Engineer: The target is a helix-hairpin-helix domain-containing protein from Gammaproteobacteria.

Target sequence: MKNLLKSLTLAISVLMASFSWASANEVNINTADAVTIAEVLTGVGEAKAKAIIAYRDEHGDFTSIEQLLEVKGIGEGTLNKNEGKIVVK

Starting antibody Fv: VH: EVQLLESGGGLVQPGGSLRLSCAASGFPVEDLEMNWVRQAPGKGLEWVSSIDWDDGETYYADSVKGRFTISRDNSKNTLYLQMNSLRAEDTAVYYCAGLRDDINEHVWGQGTTVTVSS VL: DIQMTQSPSSLSASVGDRVTITCRSSQRNWIFLNWYQQKPGKAPKLLIFVASRLQSGVPSRFRGSGSETDFTLTISGLQPEDSATYYCQQIKVGSWTFGGGTKVEIK

Folding the sequences together gives this model.
């Protein structure tokens, strides 16, 4: 009984520690869906993520990070907050 | 059109305190990335502090950290810089600058002068 | 800390000249670099953002280029009203850095 409780407490502590890692997520802006974009990119919610997808569907794949400035609601500060998170392939 | 107007500059003794204001018009201050930038006489531009539009996170240059506090009062549409423990090297024109991120609009005020002298 | 080395510190040129101002960052910065023009007694005015994008209302004789650590502002066909001090600015979240400035004078 005591060993099981200690094991469970340690397992919970390890899970909590693992859950608190500093995240440095990347997203491929040309292949990701709106849910993934909104989850990964700071300051990009569902509406902005859908705007990114709509731009991509209309104009083709992005060729550079700064091209995201053409998307409604995406500005310089939003891109700056996401430096290192955006892959353009 | 976003407009910014600084006020509250003046003459203060070393060790003193002063609060600068930046009144915003034409757009909510809480939806702008707001910054204080200063320029000492005959010198270049130096960033002082920022408050983010998204989560209100605040940032400070090392030269002012622990002495200056940036804040905003959304009901007055006004940004503040509380300056404590002032030093001679804090003498400058202080500008507030705003970024409206959704359209990349950059706005600067005309500045307010702070002189720290005995 | 980010260091921004701007050169030259001053230059003198004639109307119609091409002038080049350089800015080097001590840390990699992809595209988040701005250029400002400041005239005496006035607030800085944004010319170029995101390294190469021209701000609305800025004449096309101003051009920004570069990436990562090395950035350039070029003025092609210098005009009398371009007499000013120019600053580069690197933007990172929670850390803004200005270059030391370049004073441009008309001969």
């Amino acid at each position: 009984m005591k060993n099981l409780l200690k094991s469970l407490t340690l397992a919970i502590s390890v899970l909590m520690a693992s859950f608190s890692w500093a995240s440095a997520n990347e997203v491929n802006i040309n292949t990701a869906d709106a849910v993934t974009i909104a989850e990964v990119l700071t300051g990009v919610g569902e509406a902005k993520a859908k705007a990114i997808i709509a731009y991509r569907d209309e104009h083709g794949d992005f060729t550079s990070i700064e091209q995201l400035l053409e998307v409604k609601g995406i500005g310089e500060g939003t891109l700056n907050k996401n430096e290192g998170k955006i892959v353009v392939k | 059109e976003v407009q910014l107007l600084e006020s509250g500059g003046g003459l203060v003794q070393p060790g003193g305190s002063l609060r600068l204001s930046c009144a915003a018009s034409g757009f909510p201050v809480e939806d702008l990335e707001m910054n204080w930038v200063r320029q000492a006489p005959g010198k270049g531009l130096e960033w002082v502090s920022s408050i983010d539009w998204d989560d209100g996170e605040t940032y400070y240059a090392d030269s002012v950290k622990g002495r200056f506090t940036i804040s905003r009062d959304n009901s007055k549409n006004t940004l503040y810089l509380q300056m404590n423990s002032l030093r001679a090297e804090d003498t400058a024109v202080y500008y507030c600058a705003g970024l409206r991120d959704d359209i990349n609009e950059h706005v600067w005020g005309q500045g307010t002068t702070v002189t720290v002298s005995s | 800390d980010i260091q921004m080395t701007q050169s030259p510190s001053s230059l003198s040129a004639s109307v119609g000249d091409r002038v080049t101002i350089t800015c080097r960052s001590s840390q990699r910065n992809w595209i988040f670099l701005n250029w400002y023009q400041q005239k005496p007694g006035k607030a800085p005015k944004l010319l170029i953002f995101v390294a190469s994008r021209l701000q609305s209302g800025v004449p096309s004789r101003f051009r920004g280029s570069g990436s990562e650590t090395d950035f350039t502002l070029t003025i092609s066909g210098l005009q009398p009203e371009d007499s000013a001090t120019y600053y580069c600015q690197q933007i990172k979240v929670g850390s803004w850095t200005f270059g030391g400035g370049t004073k441009v004078e008309i001969k």

Analyst: The structures here are computed, and every effect on binding is a prediction drawn from them rather than a measurement.

Engineer: Numbering each chain sequentially, with H: for heavy, L: for light and no prefix for the target, what does H:D54L do?

Analyst: It is predicted to boost binding. This CDR-H2 aspartate forms a salt bridge with K81, whereas leucine packs against K81 and G43. H:D52 also gains packing on K81, and H:W53 on T78. With H:D52 already pairing with the lysine's charge, a nonpolar neighbor may be more useful than another acid. This mutant becomes the parent sequence.

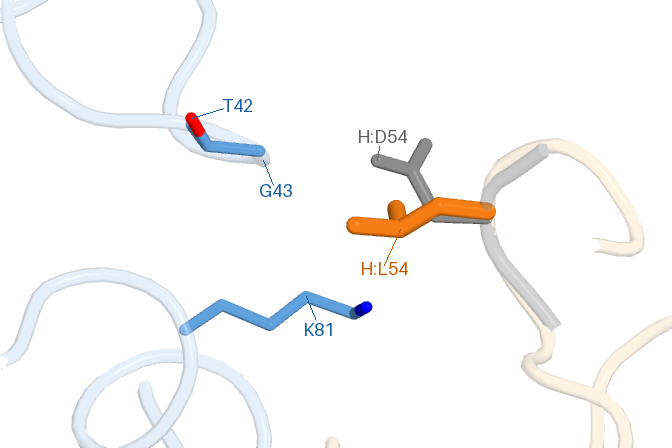
H:D54L beside T42, G43 and K81, with the old side chain gray, the new one orange and target residues blue. Throughout, dashed lines are the polar contacts of just the one model drawn; the text goes by what most predictions agree on, which may be fewer bonds.

Engineer: What about H:I103Y/L:N29I/L:V93I?

Analyst: Predicted binding is essentially unchanged, so the parent sequence stays. Neither H:103 nor L:29 makes steady target contact, before or after. In CDR-L3, L:I93 packs on N80 and K81 as valine does. Its backbone and that of L:I91 gain hydrogen bonds to N80, without evident benefit.

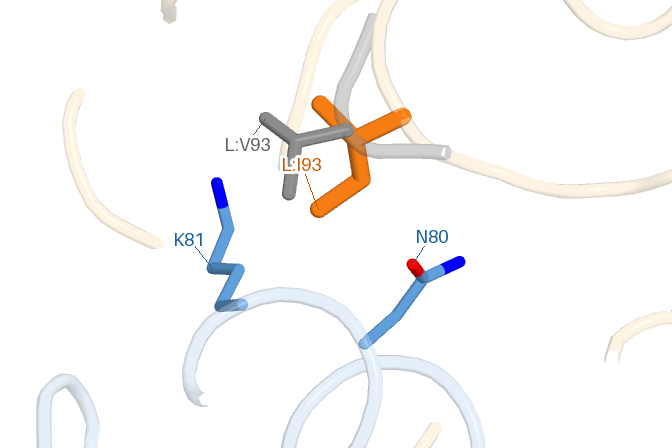
L:V93I with N80 and K81.

Engineer: And H:D52G?

Analyst: That is a predicted loss. Glycine gives up the aspartate's salt bridge and packing with K81, and H:W53 loses contact with T78. H:D55 picks up a salt bridge to K81, but apparently cannot compensate. We keep H:D52.

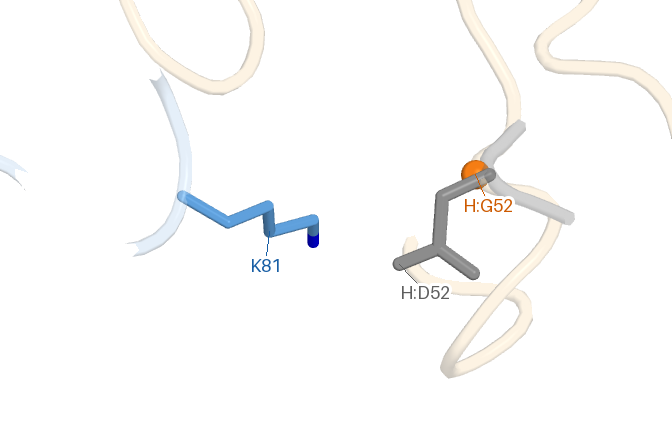
H:D52G with K81.

Engineer: How does H:L54S compare?

Analyst: It is predicted to bind worse. Serine hydrogen-bonds to K81, but leucine's packing on G43 and K81 goes, along with the packing that H:D52 and H:W53 gained beside it. Leucine outperforms both aspartate and serine, suggesting that nonpolar bulk matters more here than a polar bond. Leucine stays.

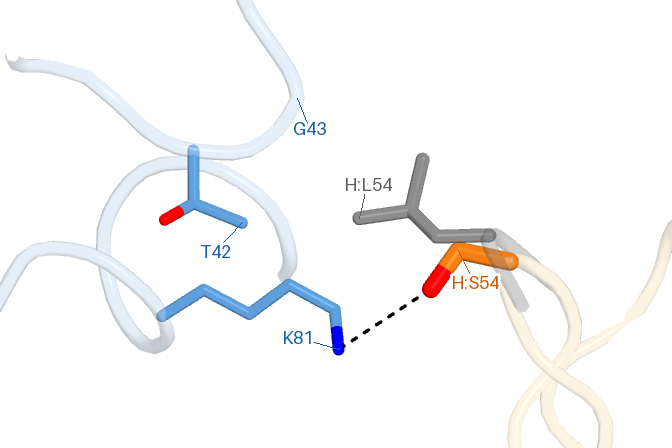
H:L54S with T42, G43 and K81.

Engineer: What happens with H:E57S/L:V93I?

Analyst: There is no appreciable predicted change. H:57 in CDR-H2 has no steady target contact as either residue, and L:I93 covers N80 and K81 just as valine does. Neither substitution is kept.

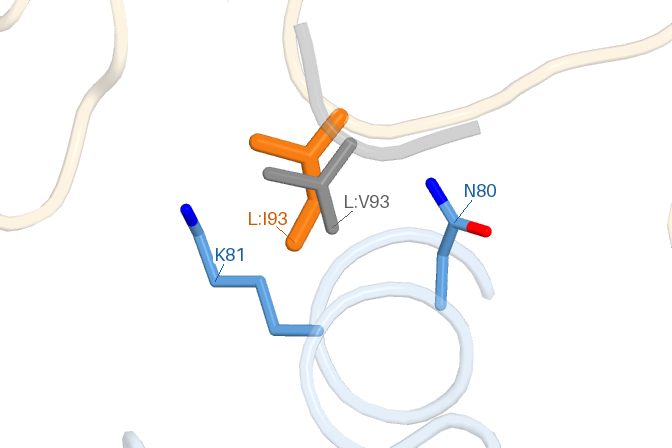
L:V93I beside N80 and K81.

Engineer: Does H:D102T in CDR-H3 matter?

Analyst: Predicted binding stays about level. Aspartate only grazes G73, and threonine brushes G73 and K48. Such marginal contact probably leaves little for the charge to contribute. The parent sequence stands.

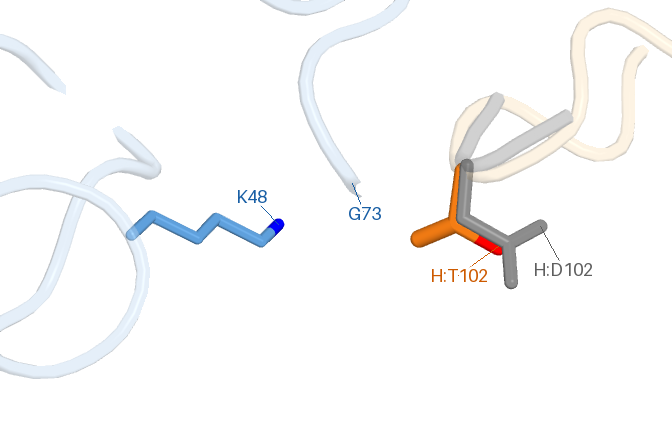
H:D102T with K48 and G73.

Engineer: What does L:V50F do in CDR-L2?

Analyst: It is predicted to diminish binding. Valine packs on the helix residues E66 and L69, and phenylalanine extends that to E76 and L79. Although L:I91 gains a backbone hydrogen bond to N80, L:R53 loses its bond to the E66 backbone. The ring may be too bulky to sit there without disturbing its neighbors, so valine remains.

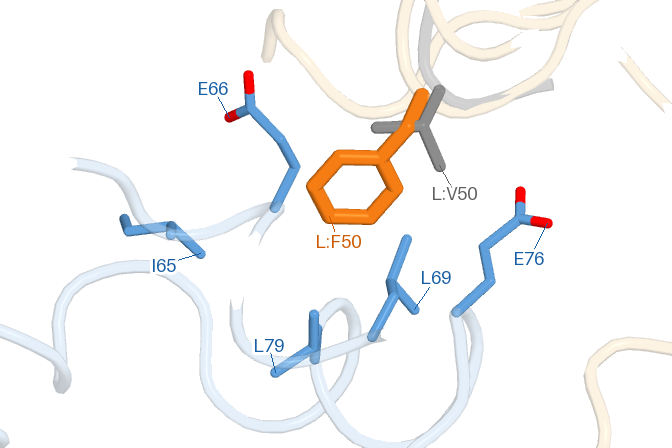
L:V50F among I65, E66, L69, E76 and L79.

Engineer: And L:W30G/L:Q55Y?

Analyst: The pair gives a predicted gain and joins the parent sequence. In CDR-L1, tryptophan packs on I65, N82 and E83, while glycine has no steady contact. Neither does L:55 in CDR-L2, before or after. L:I91 gains the backbone bond to N80, and L:V50 loses its packing on L69. These contacts don't readily explain the gain. Removing the tryptophan may let the loop settle, but neither substitution is tested alone.

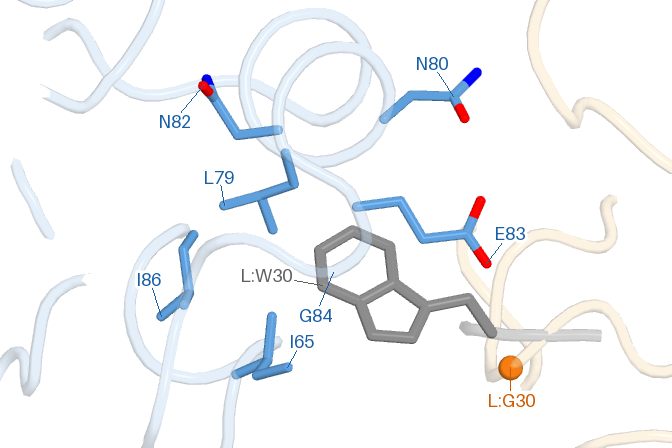
L:W30G with I65, L79, N80, N82, E83, G84 and I86.

Engineer: What about L:V93I by itself?

Analyst: Predicted binding is again about the same. Both branched side chains rest against N80 and K81, so the extra carbon seems to add nothing. We retain valine.

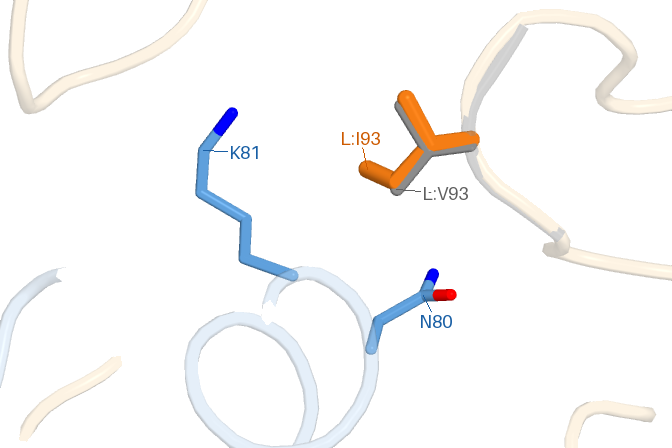
L:V93I against N80 and K81.

Engineer: How does H:W53R/L:N29K/L:G30R fare?

Analyst: It brings a large predicted loss and is dropped. H:W53 lies against G77, T78 and K81; arginine gives up that packing and puts a positive charge near K48. L:K29 gains a salt bridge to E83, L:R30 packs on I65 and L:V50 regains L69, while L:I91 loses its bond to N80. Trading an aromatic surface for repulsion is a plausible cause, though the light-chain substitutions may contribute.

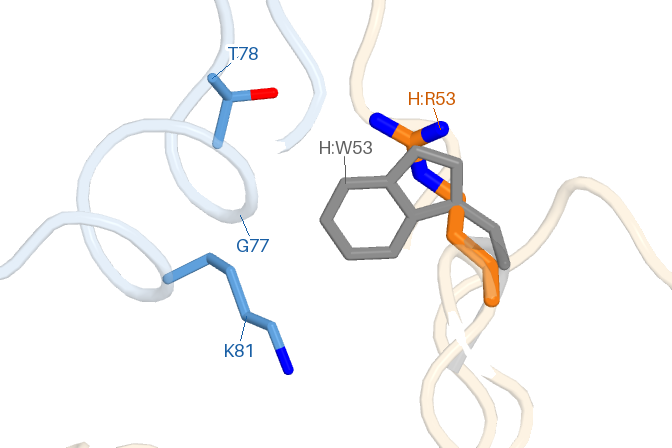
H:W53R with G77, T78 and K81.

Engineer: And H:L99F/H:N104Y/L:F32V?

Analyst: This mutant is predicted to bind far worse, so we leave it. In CDR-H3, H:99 packs on E76 either way. Tyrosine at H:104 replaces asparagine's hydrogen bond to the E76 backbone with one to the I74 backbone, and packs on G75 and E76. In CDR-L1, shrinking L:F32 gives up L79, N80 and E83 for contact with E76. L:F49 also loses E76, and L:I91 its bond to N80. Lost aromatic packing and altered backbone bonding could both matter.

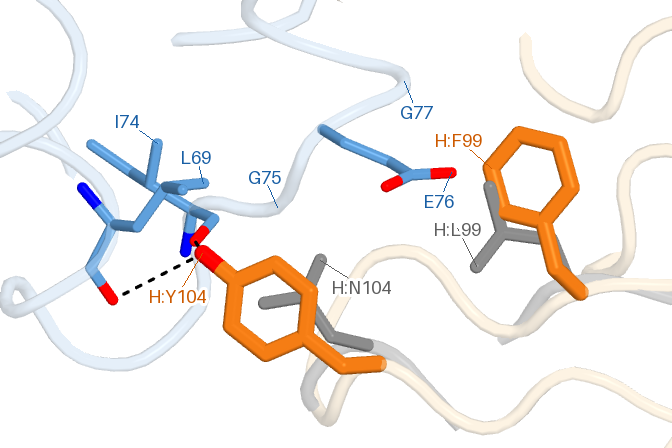
H:N104Y and H:L99F with L69, I74, G75, E76 and G77.

Engineer: What does L:I91A do in CDR-L3?

Analyst: It leaves predicted binding roughly unchanged and is not kept. The hydrogen bond to N80 comes from the binder's backbone, so alanine preserves it, and L:V50 regains L69. The isoleucine side chain appears to contribute little.

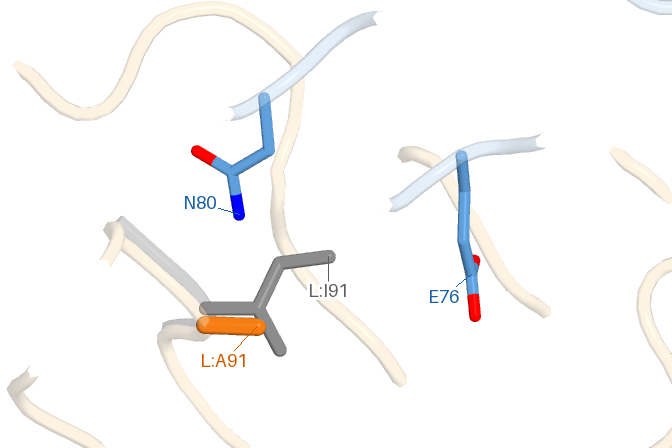
L:I91A with E76 and N80.

Engineer: What about L:A51T/L:R53S/L:I91K?

Analyst: Predicted binding is improved, making this the parent sequence. L:K91 keeps the backbone bond, packs on N80 and forms a salt bridge with E76. In CDR-L2, L:51 makes no steady contact either way. L:S53 only skims L69, giving up arginine's packing there, its E70 salt bridge and its bond to the E66 backbone. Elsewhere, L:F49 gains packing on L69, L:I31 on I65 and H:N104 on G75, while H:L99 loosens from E76. Pairing lysine with E76 may drive the gain, but that substitution is not isolated.

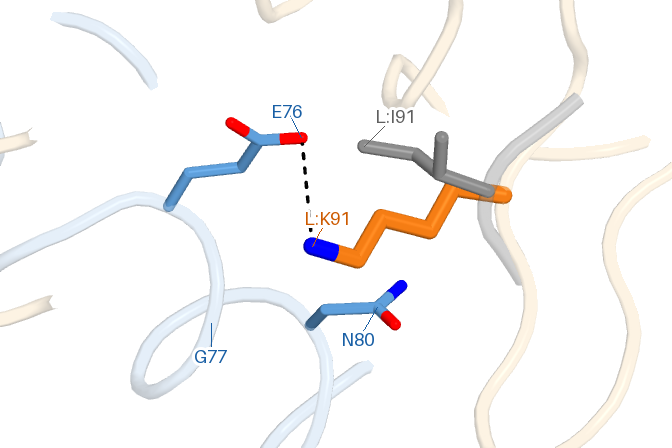
L:I91K with E76, G77 and N80.

Engineer: And H:L99F/L:I31E/L:N34S?

Analyst: The result is a predicted loss, so the parent sequence holds. H:F99 packs on E76 and G77, which leucine only brushes. In CDR-L1, L:E31 still touches I65 but replaces packing on E66 with a nearby like charge, and L:S34 lacks asparagine's hydrogen bond to E76. H:H106 and L:K91 also lose their bonds to E76. Repulsion and this depleted polar network probably outweigh the added packing.

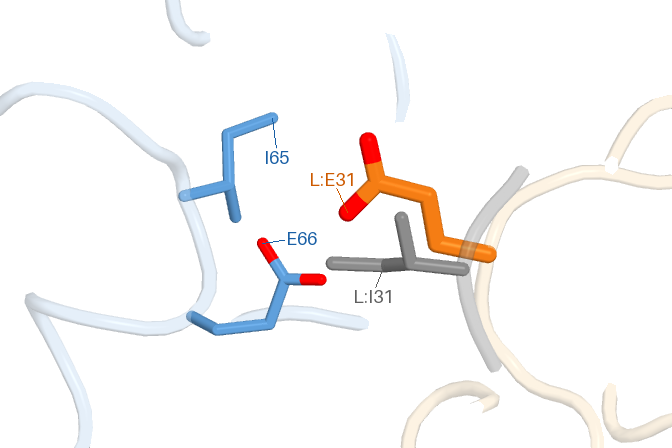
L:I31E with I65 and E66.

Engineer: How does H:N104L/L:G30R compare?

Analyst: Predicted binding is sharply reduced, and neither substitution is kept. Leucine packs on L69, G75 and E76 but cannot make asparagine's hydrogen bond to the E76 backbone. L:R30 only grazes E83 and G84, much as glycine grazes E83. Both mutants replacing H:N104 lose that bond and fare badly, but so do both carrying L:G30R, so the cause remains uncertain.

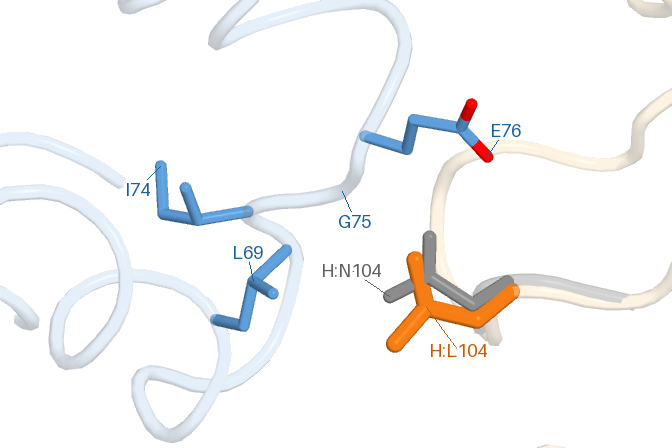
H:N104L with L69, I74, G75 and E76.

Engineer: Which design is best overall?

Analyst: The one carrying H:D54L with L:W30G/L:A51T/L:R53S/L:Q55Y/L:I91K. It is predicted to bind far better than the start, and its interface is modeled with confidence.

Final sequence: VH: EVQLLESGGGLVQPGGSLRLSCAASGFPVEDLEMNWVRQAPGKGLEWVSSIDWLDGETYYADSVKGRFTISRDNSKNTLYLQMNSLRAEDTAVYYCAGLRDDINEHVWGQGTTVTVSS VL: DIQMTQSPSSLSASVGDRVTITCRSSQRNGIFLNWYQQKPGKAPKLLIFVTSSLYSGVPSRFRGSGSETDFTLTISGLQPEDSATYYCQQKKVGSWTFGGGTKVEIK

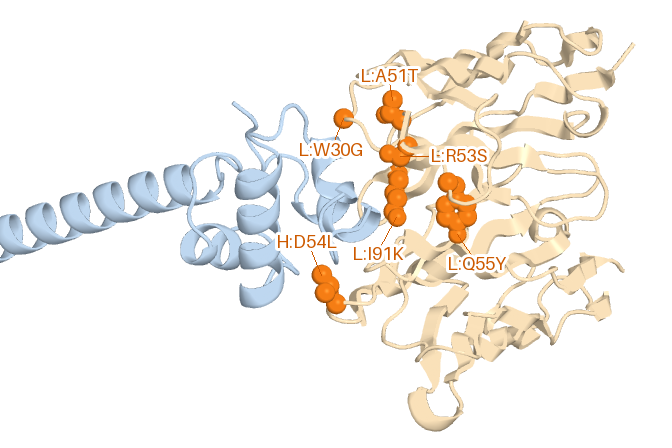
The final complex, with the target pale blue, the binder pale orange and side chains differing from the start as orange spheres.

Engineer: What does this target want from a binder?

Analyst: The predictions favor polar partners around the helix beginning at E76. H:D101, never varied, hydrogen-bonds to the backbone of E76, G77 and T78. H:N104 also bonds to the E76 backbone, while H:H106, L:N34 and positively charged L:K91 engage that glutamate. At K81, they favor an acid at H:52 and nonpolar bulk at H:54, beside aromatic H:W53.

Hydrophobic side chains complete the modeled interface: L:I31 on I65 and E66, L:F49 and compact L:V50 on L69 and E76, L:F32 on L79 and N80, and valine or isoleucine at L:93 on N80 and K81.

The predictions argue against glycine at H:52, serine at H:54 and phenylalanine at L:50. Less certainly, because the substitutions come in groups, they disfavor bulk at L:30, shrinking L:F32, removing hydrogen bonds to E76, and placing positive charge near K48 or negative charge near E66.